# Mutations in an antibody Fv directed at a FAS1-like dehydratase domain

The starting design was an antibody Fv modelled against a bacterial FAS1-like dehydratase domain-containing protein, where it sat across a patch of strands and adjoining loops. All structures and binding effects described here were computed, and none of the antibodies was made or assayed.

Target sequence: MAKKLLVYDELEVGRKFKPATYTLTKETIGKYAEAVEDRNPLYLDEAQAKNSAFKGLISHPTTAAIYSLASIMTEGEMPPGGIHAKQFFEFHTPARPGDALTTTATVVDKYIKREKKYVVFETTTVNQKGEKIVTGKMTAIIPQ

Starting design: VH: QVQLQQSGAELVKPGASVKLSCKASGYTFTDYFINWVRQRPEQGLEWIGWILPEYSFPQYNEKFKGKATLTTDTSSSTAYMQLSRLTSEDSAVYFCARKYYNEALDYWGQGTLVTVSA VL: DIVMTQSPATLSVTPGDRVSLSCRASQSIRGKLHWYQQKSHESPRLLIKYASTLQSGIPSRFSGSGSGSDFTLSINSVEPEDVGVYYCQNIYGMPPTFGAGTKLELK

This is the structural model for those sequences.
């Protein structure tokens, strides 16, 4: 079944997206750290991480790119020609192996600039304890 | 003033279900998680789960999965907990309490007594 | 689950006493602990956040200390209104578990 595409005219300001949960694993953390070539022991070495201020493994901060879009993606995919133009993250509590990370999203702005259709989303991700992990602001170009 | 007003006491038979309510006032209901806590006689406090009210999206203590179902109705600023397949071990006072993200449970409802008796 | 062990189970006091209530976690919880007070026929009331941060509106005679796995709630001069049960809550692990409580009563 073909997935629905995001459509600019359907993304009204104030539109809220269904929550989506991403389960973060030690394997995912390691694979992401390898992929971005950041071998910090906090992401890879449980013994060293336990002796750190974090008292255990944590996820690389930019792993948020994987799970911060989950809520939006439950309702549609980027259409052909769509662009992920800007991304801001504000990090609060580190994500850890075994966390169930729930992200919510809201459309907060939309505008046309130089004939391109921009949509701005704000996202919030919490862990299974309800602790705030990351908030984000993502700007996309969504062609009709 | 922040207030969480809970529904009245319930007397039910084993095997039945009950739906408890928690009506919020004095704050923006959708800005806070609603948590549910059980207090059995002489056994202290047990966390049941929390719910994101805007989305009616819950997270449960594994111990209570299948026993408790959390929902919300944002139009009435009310959180609900349904308890199913009740046994005498479910006889307790049930509290709702609000929580802002990394904060603590700062305001609690008055509690609802559930008594399961043959 | 992380087990929270509170001691003593009951503490009998005279107004004016300095008292300490103990809470020990089965593993380190890094100061991720809250304290609540529950008076007879009432709901719990938040006293202390993150082991040592006094909640707004709570009298300054209450204080909390500790880190790792050993925590203490102190009352530097007990008043009659302090009678009740005191619960610690682990917020490091999932589920956030409570201790069994310490009952504070008057002699």
């Amino acid at each position: 079944m073909a997935k629905k595409l995001l459509v600019y005219d359907e993304l009204e300001v104030g539109r809220k997206f269904k929550p989506a949960t991403y389960t973060l694993t030690k394997e995912t953390i390691g694979k992401y750290a390898e992929a971005v070539e950041d071998r910090n022991p906090l992401y890879l070495d449980e013994a060293q991480a336990k002796n750190s201020a974090f008292k255990g493994l944590i996820s690389h901060p930019t792993t948020a790119a994987i799970y911060s879009l989950a809520s939006i993606m439950t309702e549609g995919e980027m259409p052909p020609g769509g662009i992920h133009a800007k991304q801001f993250f504000e990090f609060h509590t580190p994500a850890r192996p075994g966390d169930a990370l729930t992200t919510t999203a809201t459309v907060v702005d939309k505008y046309i600039k130089r004939e391109k259709k921009y949509v701005v989303f704000e996202t919030t991700t919490v862990n299974q304890k309800g602790e705030k992990i990351v908030t984000g602001k993502m700007t996309a170009i969504i062609p009709q | 003033q922040v207030q969480l007003q809970q529904s009245g006491a319930e007397l039910v038979k084993p095997g039945a279900s009950v739906k408890l309510s928690c009506k919020a006032s004095g704050y923006t209901f959708t800005d806070y998680f609603i948590n549910w806590v059980r207090q059995r006689p002489e056994q202290g406090l047990e966390w049941i789960g929390w719910i994101l009210p805007e989305y009616s999206f819950p997270q449960y203590n594994e111990k209570f999965k299948g026993k408790a179902t959390l929902t919300t109705d944002t139009s009435s600023s009310t959180a609900y907990m349904q308890l199913s397949r009740l046994t005498s071990e479910d006889s307790a006072v049930y509290f709702c309490a609000r929580k802002y993200y990394n904060e603590a449970l700062d305001y609690w409802g008055q509690g609802t007594l559930v008594t399961v008796s043959a | 689950d992380i087990v929270m062990t509170q001691s003593p189970a009951t503490l009998s006091v005279t107004p004016g006493d300095r008292v300490s209530l103990s809470c020990r976690a089965s593993q380190s919880i890094r100061g991720k602990l809250h304290w609540y007070q529950q008076k007879s026929h009432e709901s719990p009331r938040l006293l202390i956040k993150y082991a040592s941060t006094l909640q707004s509106g709570i009298p300054s005679r209450f204080s909390g200390s500790g880190s790792g796995s050993d925590f203490t709630l102190s009352i530097n001069s007990v008043e009659p209104e302090d009678v009740g049960v005191y619960y610690c809550q682990n917020i490091y692990g999932m589920p956030p578990t409570f201790g069994a409580g310490t009952k504070l009563e008057l002699k």

Antibody residues are labelled HC (heavy chain) or LC (light chain) and numbered sequentially along each chain. Unlabelled residues belong to the target.

Much of the interface surrounded the target loop from Q128 to K132. HC W50 lay against Q128, K129 and G130 and hydrogen-bonded to the Q128 backbone, while HC F33 touched G130. HC Y101 covered V126 and K132, and HC N102 rested on E131 while hydrogen-bonding to T93 and the K132 backbone. LC M94 contacted Q128 and K129, the LC Y92 backbone hydrogen-bonded to K129, and LC K32 formed a salt bridge with E131. Beyond this loop, HC Y55 and HC F57 met P19 and nearby threonines, HC E54 paired with K16, and LC R30 reached A53 and K55. Each candidate was compared with the reference, meaning the best design up to that point.

(1) The first candidate combined HC Y55→M and LC M94→H. The tyrosine had rested on P19 and T104, and the methionine on Q128 and K129. The candidate ranked far lower than the starting design, which remained the reference. No reliable binding pose emerged, so new contacts could not be assigned. Loss of an aromatic face against proline, or a more polar group beside the K129 side chain, may have contributed, but the two effects could not be separated.

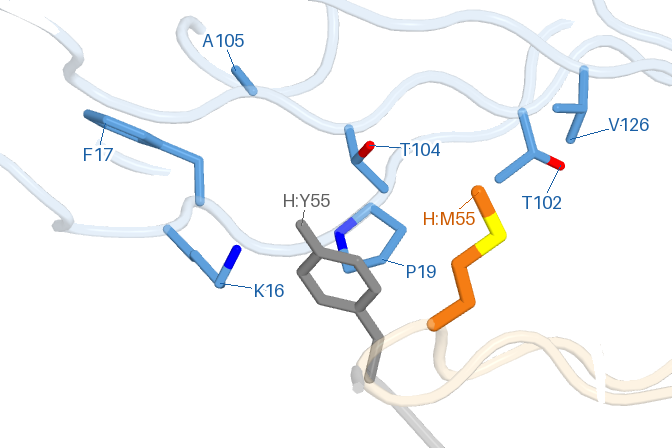
HC Y55→M near target K16, F17, P19, T102 and T104, with the old side chain in gray, the new one in orange and target residues in blue. Here and below, any dashes link polar atoms that lie close in one sampled model; only those that persist from model to model count as bonds in the text.

(2) LC R30→G was paired with LC M94→Y. The arginine had hydrogen-bonded to the A53 backbone and leaned on K55, close to the similarly charged R96, while the methionine had touched Q128 and K129. The modelled interaction became much stronger, and both mutations entered the reference. LC G30 made no lasting target contact, and LC Y94 took over the packing on Q128 and K129. Relief of charge repulsion and a broader surface against the loop were both plausible reasons, although neither was isolated.

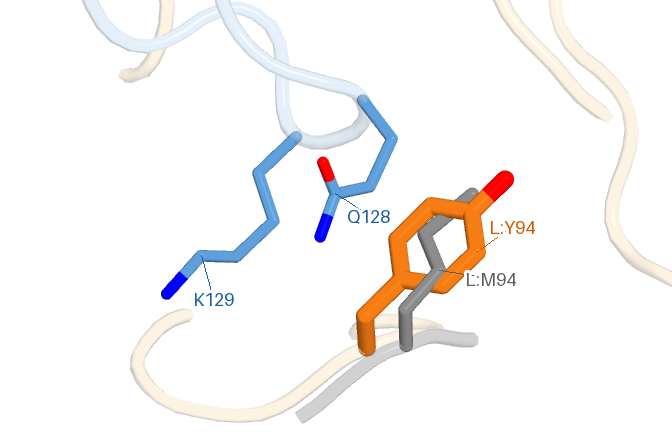
LC M94→Y beside target Q128 and K129.

(3) The next mutations were HC W50→Y and HC Y101→N. The tryptophan had spanned Q128 to G130 and bonded to the Q128 backbone, and in the current reference the tyrosine touched T124, V126 and K132. Together they were predicted to weaken binding greatly, and neither was kept. The Fv could not be placed with confidence. Both replacements were smaller, which probably reduced packing on either side of the loop.

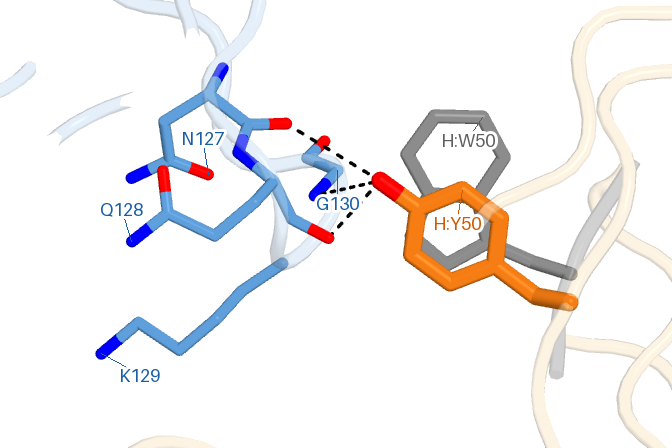
HC W50→Y with target N127, Q128, K129 and G130.

(4) HC W50→S was combined with LC G93→F, changing the tryptophan that lay along Q128 to G130 and a glycine that only grazed K129. This candidate ranked far below the reference and was discarded. Its position on the target was uncertain. Serine could hardly cover the area of an indole ring, and phenylalanine may have crowded the light-chain loop, so either mutation could have been responsible.

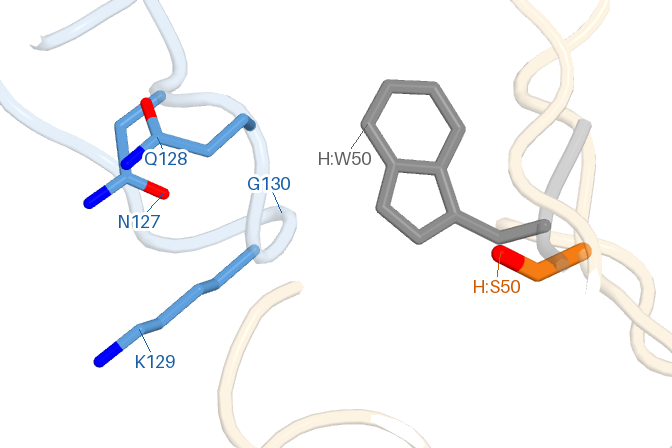
HC W50→S alongside the target segment from N127 to G130.

(5) HC F57→Y added a hydroxyl to the ring touching P19 and T102, while HC Y101→F removed one from the ring touching T124, V126 and K132. The modelled interaction got weaker, and the reference stood. Both rings kept their partners, HC Y57 gained a hydrogen bond to T21, and HC K99 gained one to the K129 backbone. These contacts did not explain the decline, although the HC Y101 hydroxyl may have had a role they did not reveal.

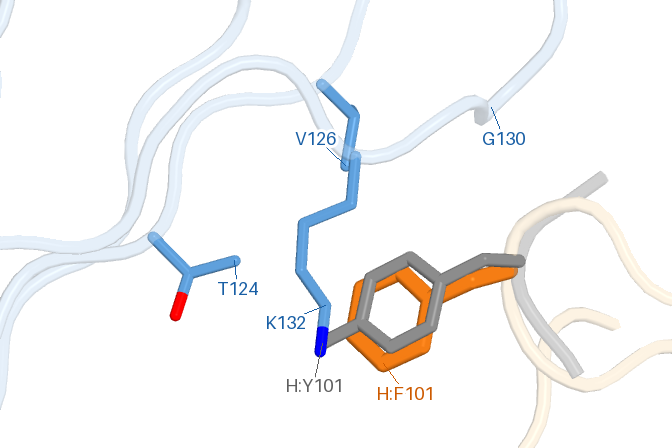
HC Y101→F among target T124, V126, G130 and K132.

(6) HC F57→Y was tried again, now with HC P53→V. The phenylalanine had packed against P19 and T102, whereas the proline had no persistent target contact. Predicted binding was essentially unchanged, and the reference was retained. HC Y57 again bonded to T21, HC Y55 gained a hydrogen bond to T106, and HC V53 formed no stable contact. The added bonds thus brought no evident net benefit. The comparison pointed to HC Y101→F as the liability in candidate 5, unless the valine was offsetting a cost here.

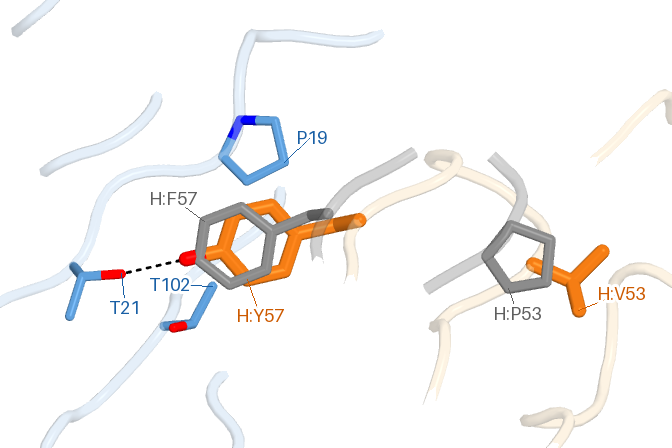
HC F57→Y and HC P53→V with target P19, T21 and T102.

(7) This candidate carried HC P53→V, HC Y55→W and LC I91→V. The proline had made no steady contact, the tyrosine had lain against K16, P19 and T104, and the isoleucine had brushed K129. It ranked higher and became the reference, with all three mutations retained. HC W55 contacted the same residues as the tyrosine, HC V53 remained unengaged, and LC V91 only skimmed K129 and E131. The larger ring may have covered the patch around P19 more fully, though the valines could also have helped by adjusting loop shape. LC K32 now lay near the like charge of K129.

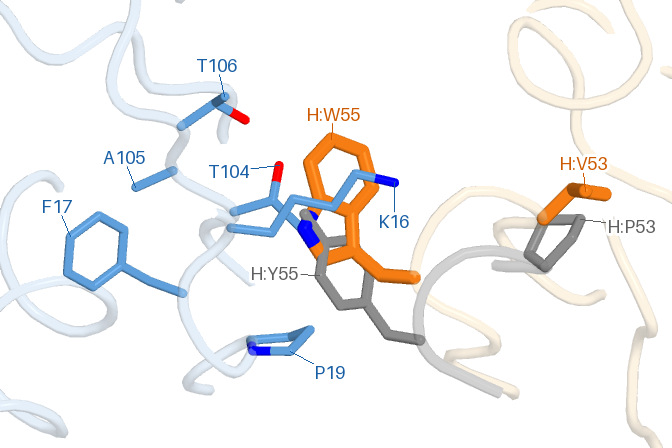
HC Y55→W and HC P53→V with target K16, F17, P19, T104 and T106.

(8) HC W50→F and HC Y101→H altered the ring along Q128 to G130 and the ring over T124, V126 and K132. A large weakening of binding was predicted, leaving the reference unchanged. The model gave no dependable pose. Aromatic character alone was apparently insufficient at one or both sites: phenylalanine lacks the indole NH that can donate a hydrogen bond to the Q128 backbone, and histidine offers less nonpolar surface than tyrosine.

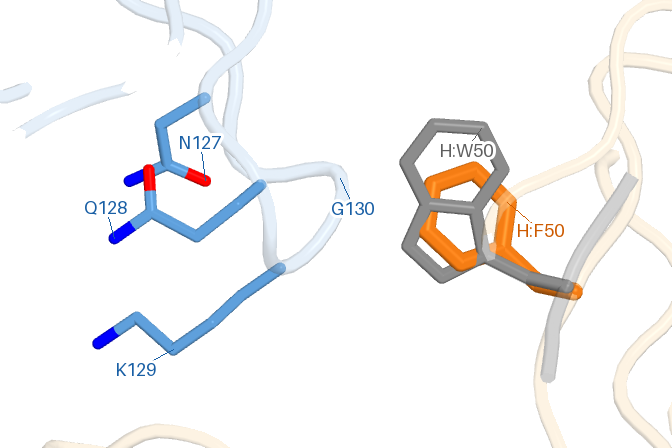
HC W50→F next to target N127, Q128, K129 and G130.

(9) HC F33→M was introduced with LC Y92→D and LC G93→S. The phenylalanine had rested on G130, the tyrosine had bonded through its backbone to K129, and the glycine had lightly touched K129. The modelled interaction weakened sharply, and the mutations were dropped. Each replacement preserved its predecessor's contact, and HC K99 gained a bond to the K129 backbone. However, HC W55 lost contact with K16, and LC K32 lost its salt bridge to E131. The two aromatic rings may have supported the surrounding loops, but the direct contacts did not identify a cause.

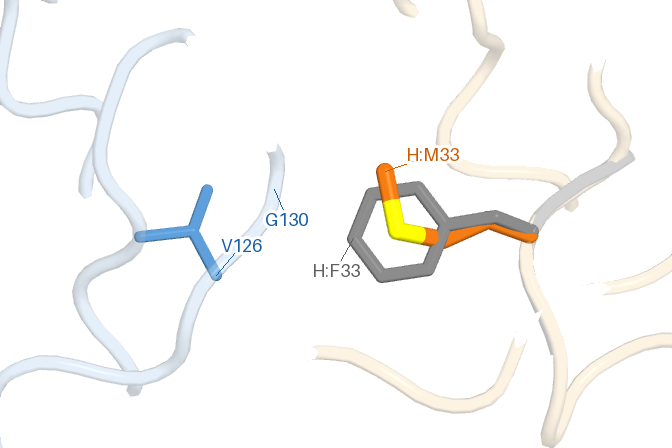
HC F33→M near target V126 and G130.

(10) HC Y101→T and HC N102→K changed adjacent residues. The tyrosine had covered T124, V126 and K132, and the asparagine had touched E131 while bonding to T93 and the K132 backbone. The pair ranked far lower and was not carried forward. No well-defined complex was obtained. Threonine probably lacked the ring's reach, and lysine may have disrupted the asparagine's short-range bonds while bringing a positive charge near K132.

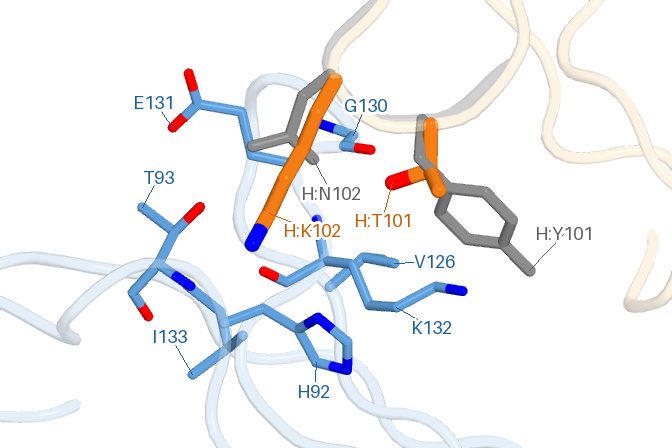
HC Y101→T and HC N102→K overlaid on the reference pose, with target T93, V126, E131 and K132.

(11) HC W50→S, HC Q59→T and HC Y101→E were applied together. The tryptophan and glutamine had both contacted Q128, with the tryptophan extending to G130, and the tyrosine had met T124, V126 and K132. Predicted binding fell steeply, so the reference stayed in place. The pose was again unresolved. Any attraction between the new glutamate and K132 apparently failed to make up for the packing lost with smaller side chains.

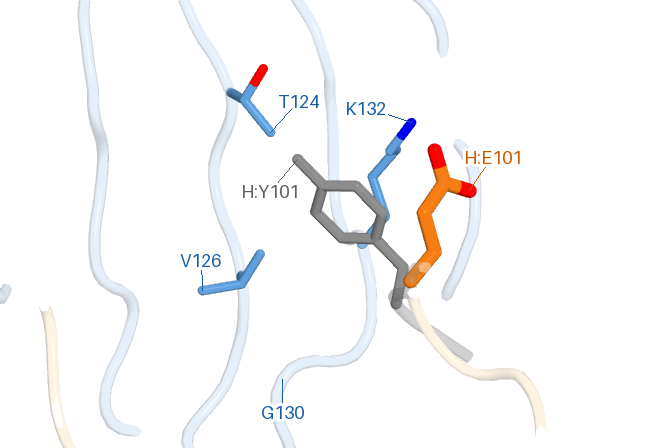
HC Y101→E overlaid on the reference pose, with target T124, V126, G130 and K132.

(12) LC I29→W accompanied LC K32→D. The isoleucine had no regular target contact, while the lysine had formed a salt bridge with E131 but also lay close to K129. These mutations were predicted to strengthen binding, and both joined the reference. Neither new residue made a sustained target contact, so the salt bridge was dispensable in this setting. Replacing a positive charge with a negative one may have suited a surface bearing K55, R96 and K129, although an indirect effect of the tryptophan could not be excluded.

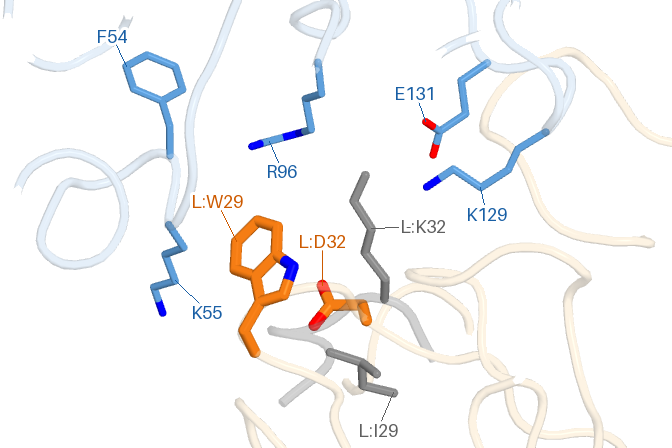
LC K32→D and LC I29→W with target F54, K55, R96, K129 and E131.

(13) The next candidate comprised HC F57→I, HC Y101→W and LC Y94→W. The phenylalanine had touched P19 and T102, the HC tyrosine T124, V126 and K132, and the LC tyrosine Q128 and K129. It ranked much lower and was set aside. The replacements kept those partners, except that HC W101 no longer met T124. Elsewhere, HC E54 lost its packing on K16, HC W55 lost P19, and HC N102 lost its bond to T93. These scattered losses suggested that the new shapes had shifted how the Fv sat.

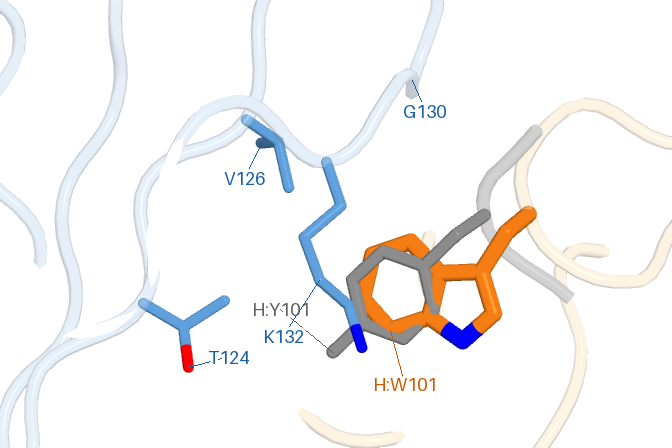
HC Y101→W beside target T124, V126, G130 and K132.

(14) HC F33→H, HC F57→Y and LC Y94→S changed the rings lying on G130, on P19 and T102, and on Q128 and K129, respectively. The modelled interaction became far weaker, and the reference was kept. HC H33 still touched G130, HC Y57 added its bond to T21, and LC S94 bonded to Q128 while touching K129. HC W55 exchanged T104 for F17, HC W50 gained V126, and HC L52 gained P19. Because HC F57→Y had been tolerated in candidate 6, reduced nonpolar surface at the other two sites was the likelier cause.

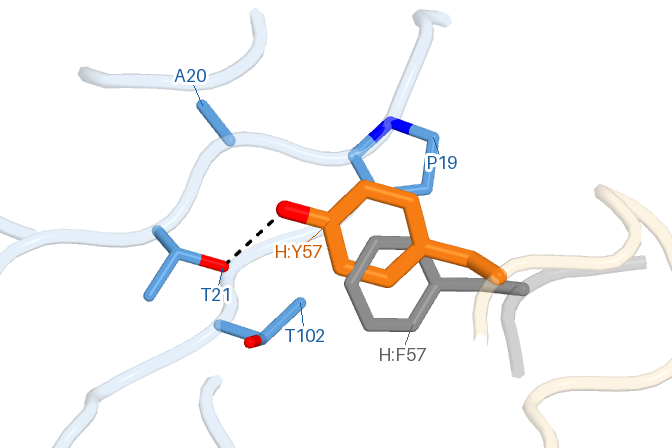
HC F57→Y near target P19, A20, T21 and T102.

Candidate 12 was the best design overall, ranking far above the start with a confidently predicted interface. It carried HC P53→V, HC Y55→W, LC I29→W, LC R30→G, LC K32→D, LC I91→V and LC M94→Y.

Final design: VH: QVQLQQSGAELVKPGASVKLSCKASGYTFTDYFINWVRQRPEQGLEWIGWILVEWSFPQYNEKFKGKATLTTDTSSSTAYMQLSRLTSEDSAVYFCARKYYNEALDYWGQGTLVTVSA VL: DIVMTQSPATLSVTPGDRVSLSCRASQSWGGDLHWYQQKSHESPRLLIKYASTLQSGIPSRFSGSGSGSDFTLSINSVEPEDVGVYYCQNVYGYPPTFGAGTKLELK

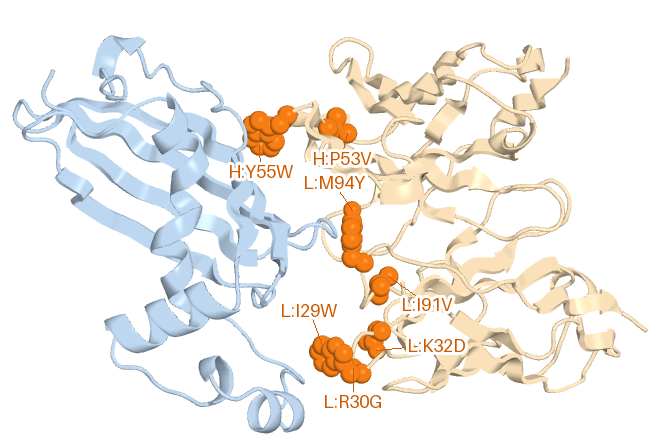
The final complex, with the target in pale blue, the Fv in pale orange and side chains that differ from the start as orange spheres.

Taken together, the predictions favored aromatic packing around the Q128 to K132 loop, although mutations always came in groups and individual preferences remained inferences. The favored arrangement placed tryptophan at HC 50 along Q128 to G130, phenylalanine at HC 33 over G130, tyrosine at HC 101 across T124, V126 and K132, and tyrosine at LC 94 against Q128 and K129. Hydrogen bonds from HC W50, HC N102 and the LC Y92 backbone accompanied this packing. Around P19, the preferred pair was tryptophan at HC 55 and phenylalanine at HC 57, where tyrosine offered no clear advantage. The predictions also favored removing positive charge from LC 30 and LC 32, near R96 and K129, even at the cost of a salt bridge. They argued against replacing HC W50 or HC Y101, even with other aromatics, against enlarging rings indiscriminately, and against trading broad packing surfaces for small polar side chains merely to gain a hydrogen bond.